Q: The target is an HTH arsR-type domain-containing protein, with this sequence: MDYGCGVTTTAGYEAYEGAGELLRALSAPIRVAIVTELAGGERCVHELVDKLGAPQPLVSQHLRVLRGAGVVRGARRGREIAYTLVDEHIAHIVADAVSHAREAHVRERGSTAAAHDGGERAIEEKH

The starting binder is: SNEWLLRWFTKRSLREFIENVAEFFEDLADDDDDDDIDELLEELENAIELVEKVAEATDDDELKEIAEEAKELLEKVYKKFKKKR

This is the structural model for those sequences.
């Protein structure tokens, strides 16, 4: 009965729900940064801490959010857990979002004022 | 100094962090998993310490109040989780 009328329409809707949950999981700047680093390869918590300059309890908690959302997976390696992205689609989505934001920022600077350029420290000097 | 922490914490992001930490550990406190309790207690202590450092570092009265309320909440979770031990 449930098979007869709604299965194909509900399958399409389930994909939209899954995509929405993924985007919600990616909606915090720290989680965007974590995914960006994992796109470059497998990392343990302390490597992410060092690369992001973020406190370990914060990084660990956001990894839990990402893992619960199916964005990353962890594998135990000795005393540590090594994290990877579950697939390359996630890396591409995040990279495109960052590129989009960067391009919007460049257009705004070019059209409004050069003095707008006061906050570049947040963009990342440590790399 | 701990001012570098303020890069990562607005009022909104601190609330999100605290709520996620508290929810995760309260769910574990109701579950039957004794093997990692010492590690989990250490993680919770580190989260409390982080929140204390944010409260100390900020000049924003609202952010300080949020951090202080968060410390009280996380300490309640810690006591509940420690009883499981």

A: All structures and binding effects here are computed predictions, not measurements.

Q: What happens with F to L at position 17 and E to W at position 43 of the binder?

A: Predicted affinity falls sharply, so the starting design remains the current lead. Its F17, on helix 2, rests against target P57, L58 and Q61, while E43, on helix 3, forms a salt bridge with target R64. Losing either the ring or the charge could be responsible.

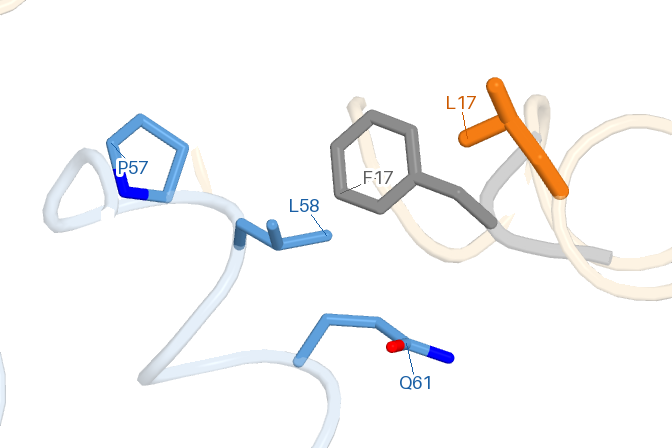
F to L at position 17, with the old side chain gray, the new one orange, and target P57, L58 and Q61 blue. Here and below, any dashes link polar atoms that lie close in one sampled model; only those that persist from model to model count as bonds in the text.

Q: What about L to V at position 5 with F to V at position 9?

A: That comes out far behind in the prediction. L5, on helix 1, covers target P55, and F9, in the following loop, meets target L58. Valine is hydrophobic but may be too short here, though the variant has no reliable bound model to confirm it.

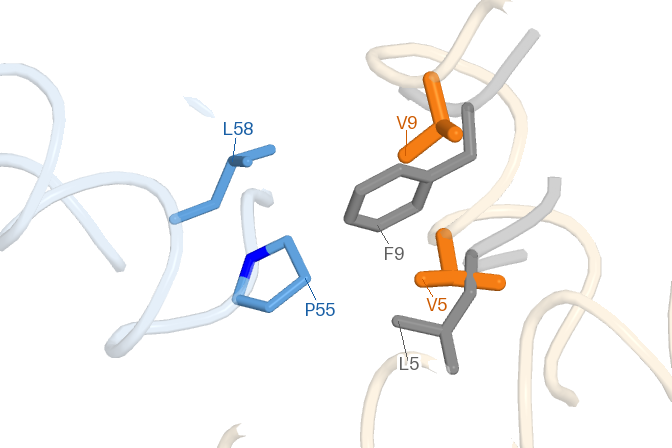
L to V at position 5 and F to V at position 9, beside target P55 and L58.

Q: And L to V at position 5, F to A at 17 and E to D at 43?

A: The variant badly underperforms in silico. Its contacts are uncertain, but all three side chains shrink, and alanine's methyl group probably cannot replace a ring spanning target P57, L58 and Q61.

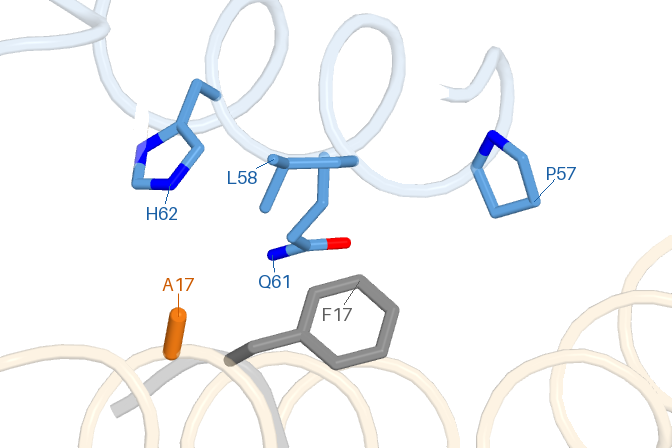
F to A at position 17, overlaid on the earlier pose near target P57, L58, Q61 and H62.

Q: How do F to L at position 24 and A to Y at position 47 fare?

A: Predicted affinity is lower, and the binder's placement is unclear. F24 normally lies against target R64, and aromatic rings suit arginine's flat, charged end. A47 only grazes target P57. The missing ring or crowding by tyrosine might explain the loss.

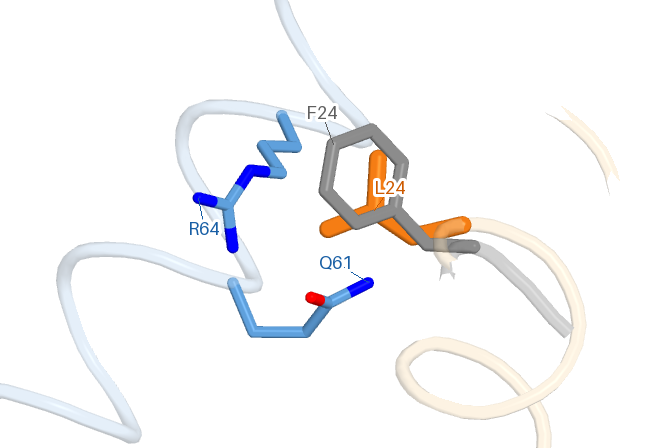
F to L at position 24, overlaid on the earlier pose near target Q61 and R64.

Q: What about F to Y at position 24, E to M at 43 and L to I at 50?

A: They are predicted to destabilize the complex greatly. Methionine cannot form the salt bridge to target R64, tyrosine adds a hydroxyl nearby, and isoleucine reshapes the side chain covering target P55 and P57. Their effects cannot be separated.

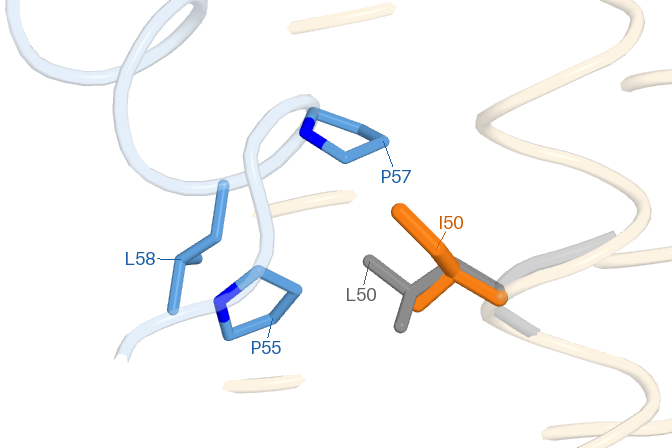
L to I at position 50, overlaid on the earlier pose near target P55, P57 and L58.

Q: And E to A at position 16, F to W at 17 and F to L at 24?

A: This helix 2 variant comes out behind in the prediction. Alanine gives up E16's salt bridge to target R31. W17 keeps target L58 and Q61 but trades P57 for H62, and L24 still reaches target R64. The larger ring apparently fits, although any of these changes could carry a cost.

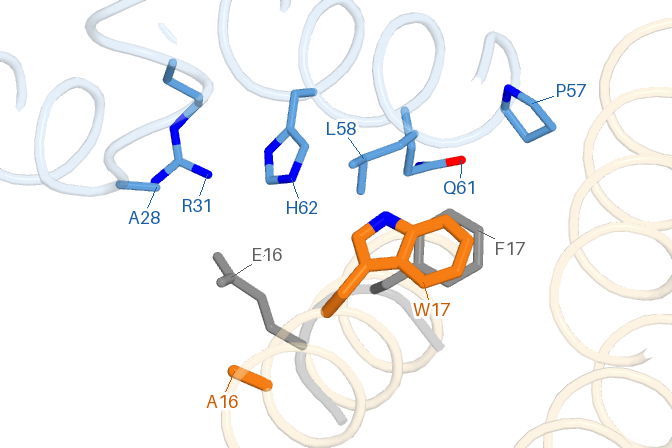
F to W at position 17 and E to A at position 16, near target R31, L58, Q61 and H62.

Q: What follows from E to G at position 16, E to D at 43 and L to S at 50?

A: Predicted affinity falls. D43 preserves the bridge to target R64, but the one to target R31 disappears, and small, polar S50 only skims target P57. Binder F9 gains target P55, while F17 and V21 lose target L58 and Q61 respectively, suggesting looser packing along helix 2.

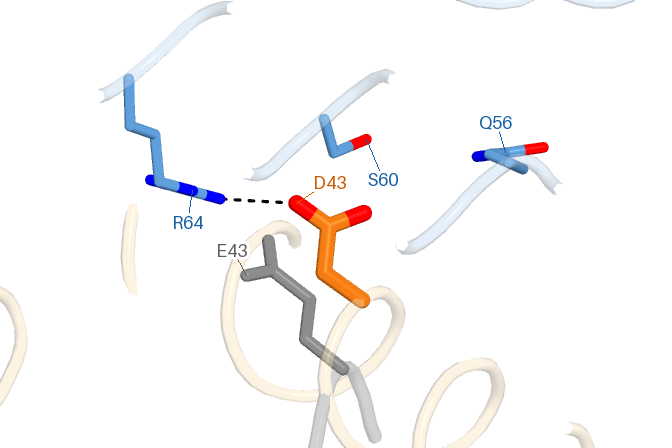
E to D at position 43, with target Q56, S60 and R64.

Q: How about E to Q at position 16, F to V at 17 and N to F at 46?

A: Predicted affinity is much lower, with no dependable bound arrangement. Glutamine lacks the charge that pairs with target R31, valine offers less surface than F17, and phenylalanine adds bulk where N46 brushes target P57. Each may contribute.

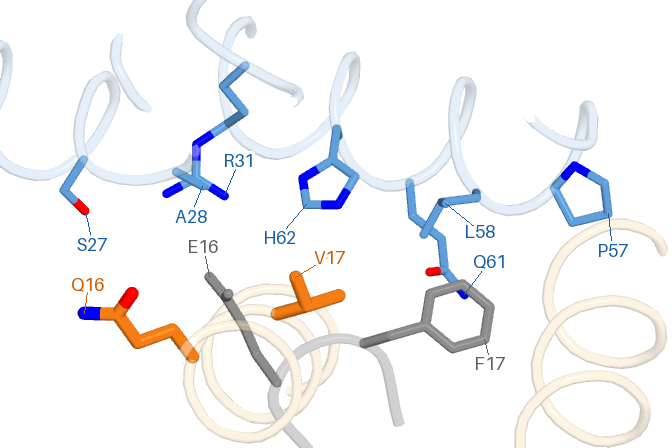
F to V at position 17 and E to Q at position 16, near target R31, P57, L58 and Q61.

Q: And W to H at position 8 with E to K at position 43?

A: The pair severely underperforms in silico. W8, on helix 1, spreads across target I30, G53, A54, P55 and L58 and hydrogen bonds to the G53 backbone. Smaller, more polar histidine probably covers that patch poorly, while lysine may repel target R64.

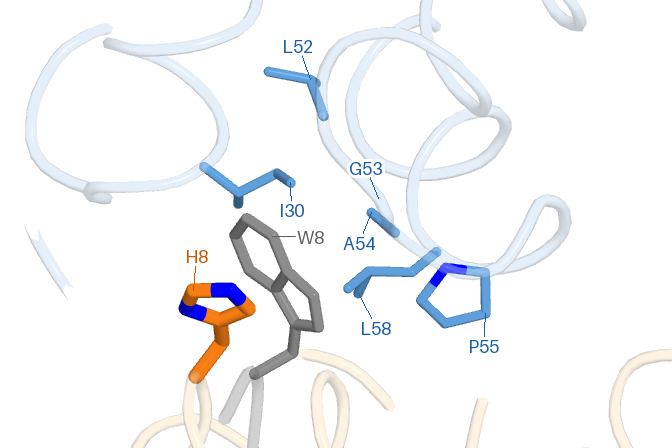
W to H at position 8, overlaid on the earlier pose near target I30, G53, P55 and L58.

Q: What about R to D at position 7, F to T at 17 and E to D at 43?

A: These are predicted to destabilize the complex. R7 has no persistent target partner in the current lead, and aspartate at 43 can reach target R64, so losing the F17 ring is a plausible cause. The new contacts are unresolved.

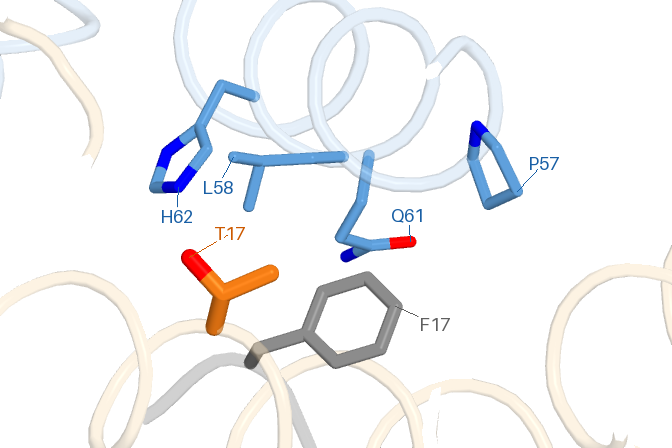
F to T at position 17, overlaid on the earlier pose near target P57, L58, Q61 and H62.

Q: How do K to P at position 11, A to T at 47 and E to R at 65 fare?

A: Predicted affinity rises, and this becomes the current lead. T47 only grazes target P57, as alanine does, and positions 11 and 65, on helices 2 and 4, have no lasting target contact before or after. The contacts don't explain the gain.

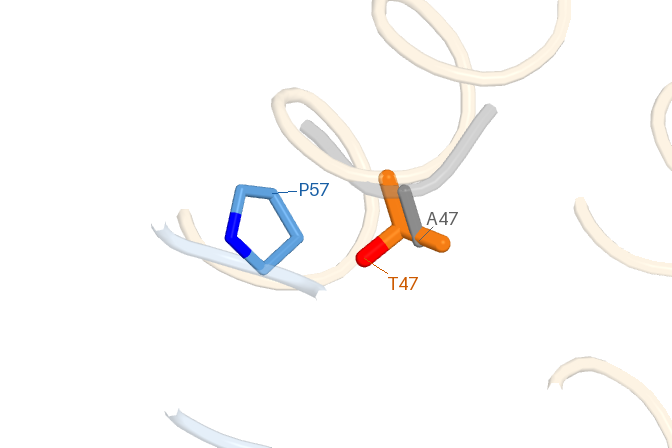
A to T at position 47, beside target P57.

Q: And W to S at position 4, W to P at 8 and E to R at 43?

A: That lands far behind the current lead in the prediction. It removes both tryptophans from the patch around target A54 and P55. Proline may also distort helix 1, and arginine puts a like charge where the binder meets target R64.

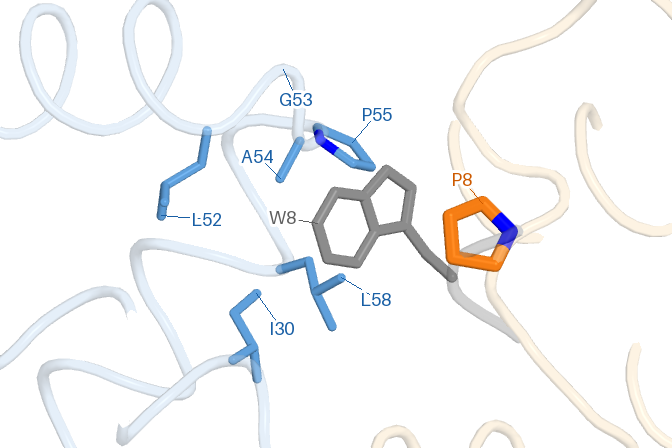
W to P at position 8, overlaid on the earlier pose near target I30, A54, P55 and L58.

Q: What about D to V at position 34 with N to D at position 46?

A: This variant outperforms the current lead in silico and replaces it. Loop position 34 engages no target residue steadily in either form, and D46, like the asparagine, just brushes target P57. No clear cause emerges.

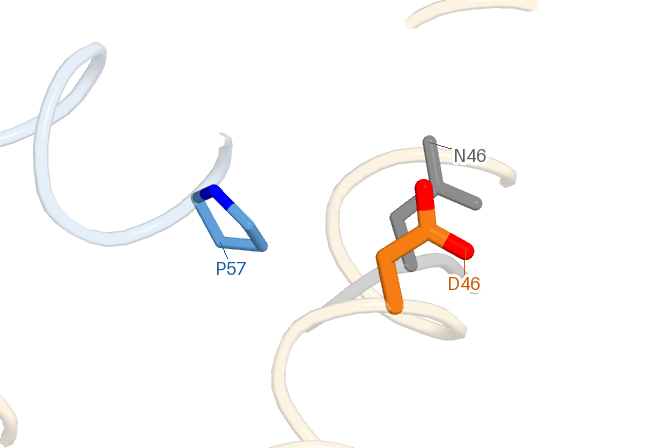
N to D at position 46, beside target P57.

Q: What comes of W to S at position 8, F to Q at 25 and E to W at 43?

A: Predicted affinity falls steeply, leaving no trustworthy pose. Serine is unlikely to fill W8's patch, which now includes target L52, and tryptophan cannot supply the charge for target R64. F25 has only a marginal contact with that arginine to lose.

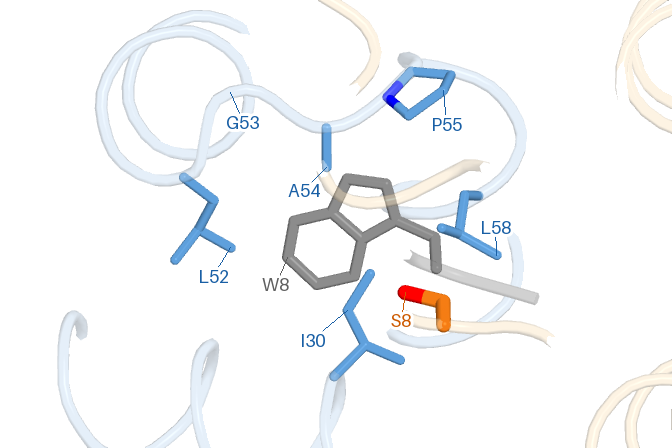
W to S at position 8, with target I30, L52, G53, A54, P55 and L58.

Q: And F to I at position 17, N to R at 20 and E to R at 43?

A: Together they are predicted to destabilize the complex strongly. F17 and N20 both lie against target Q61, with N20 adding a hydrogen bond through its backbone. The variant loses the ring and brings two positive charges toward target R64, probably a poor match.

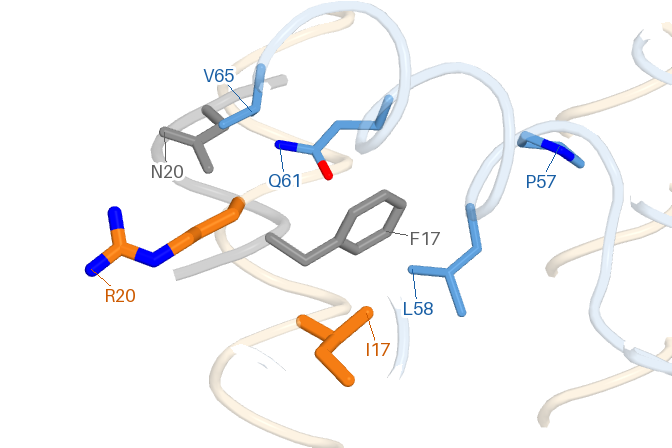
F to I at position 17 and N to R at position 20, near target P57, L58, Q61 and V65.

Q: How about D to E at position 35, E to Q at 68 and K to A at 83?

A: Predicted affinity is essentially unchanged, and the current lead stays. That fits positions in a loop and on helix 4 where neither old nor new residues consistently touch the target.

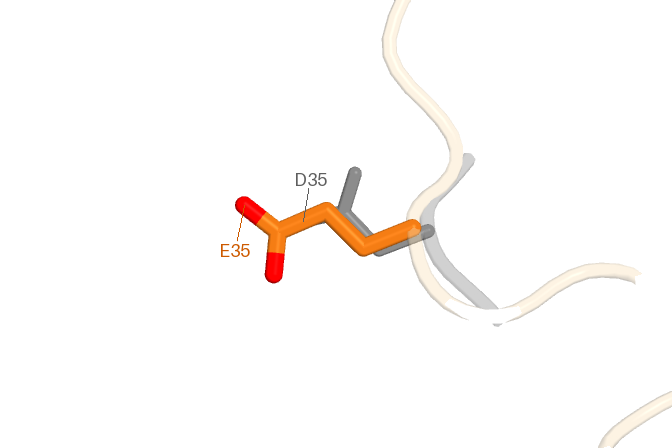
D to E at position 35, with no target residue close enough to show.

Q: What about L to N at position 6, L to H at 40 and E to Q at 49?

A: The variant comes out ahead in the prediction and is carried forward. Positions 6 and 49 still lack steady target contacts, and 40 still only skims target R64, so the benefit may be indirect. Binder R7 and W8 gain hydrogen bonds to target L52's backbone, and E16 recovers a bridge to target R31 that the previous lead lacks. Meanwhile, L5, W8 and F17 lose their packing against target P55, G53 and P57 respectively.

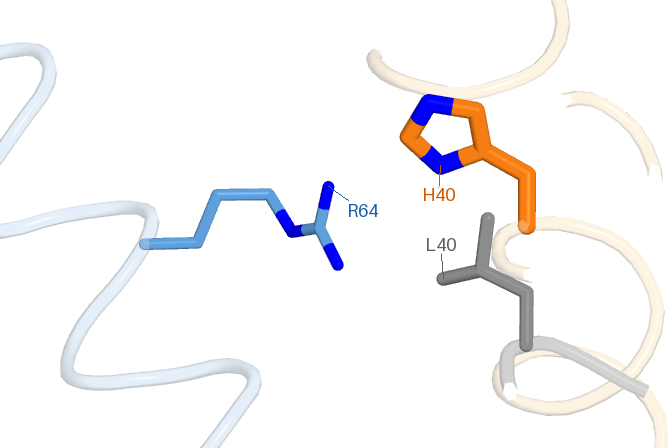
L to H at position 40, beside target R64.

Q: And T to L at position 47, L to F at 74 and V to L at 77?

A: Predicted affinity is higher, making this the current lead. Where threonine hardly reaches target P57 and Q61, the longer, nonpolar L47 settles against both, although binder L50 loses P57. That may explain the gain, but F74 and L77, on helix 4, could help without contacting the target.

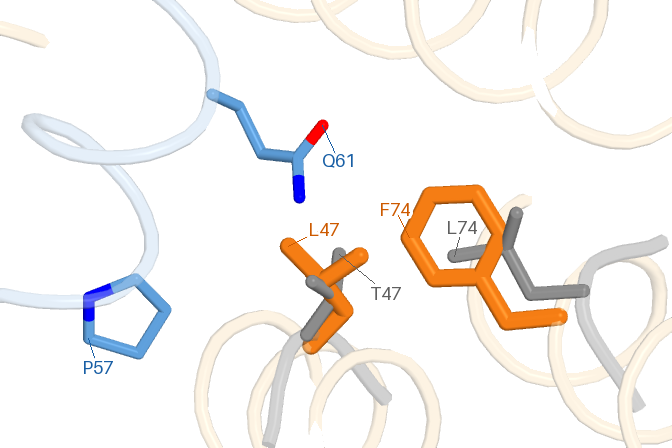
T to L at position 47 and L to F at position 74, with target P57 and Q61.

Q: How do F to K at position 9, F to Y at 24 and D to I at 46 fare?

A: They underperform by a wide margin in silico. Lysine puts a charge where F9 meets hydrophobic target L58, a likely penalty. The others alter residues lying against target R64 and P57, the latter now properly engaged by D46. The variant's own contacts are uncertain.

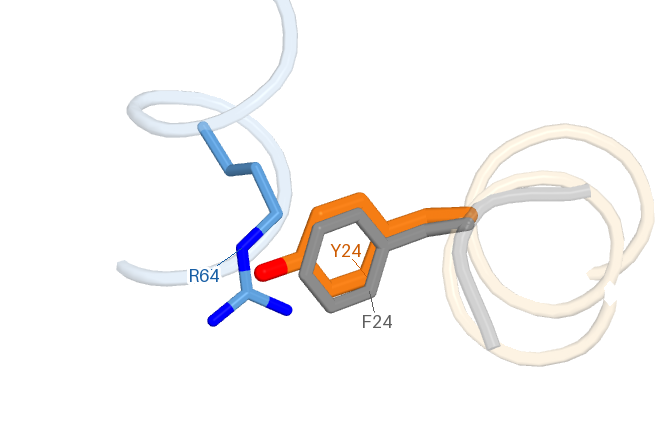
F to Y at position 24, overlaid on the earlier pose beside target R64.

Q: Which design is best overall?

A: The current lead, carrying L47, F74 and L77 along with the earlier retained changes, comes out far ahead of the start in the prediction, with a confidently modelled interface: SNEWLNRWFTPRSLREFIENVAEFFEDLADDDDVDDIDEHLEELEDLIQLVEKVAEATDDDELKRIAEEAKELFEKLYKKFKKKR

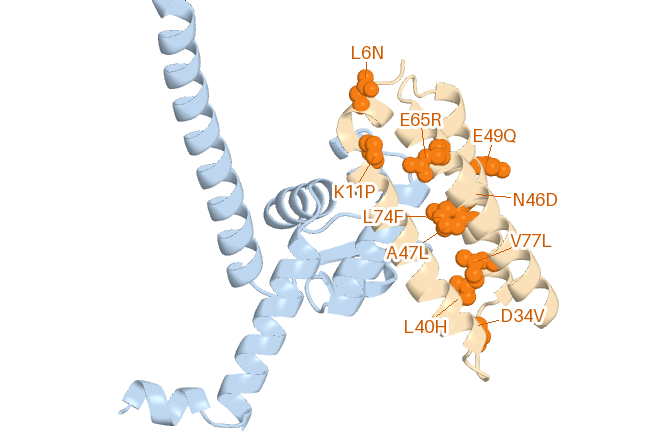
The whole final complex, with the target pale blue, the binder pale orange and side chains that differ from the start as orange spheres.

Q: What does this target want from a binder?

A: The predictions favor large nonpolar side chains flanked by acids, though changes made in groups leave individual roles inferred. Binder W8 covers target I30, A33, L52, A54 and L58 and joins R7 in hydrogen bonding to the L52 backbone. Binder W4, F9 and L50 surround target P55 and L58, while F17 spans target L58, Q61 and H62. Binder V21, D46 and L47 fill in around target P57 and Q61, and N20 meets target V65. Acidic E16 and E43 pair with target R31 and R64, with F24's ring against the latter.

The predictions disfavor variants that shrink the aromatic residues, put a charge at position 9 or make position 43 neutral or positive.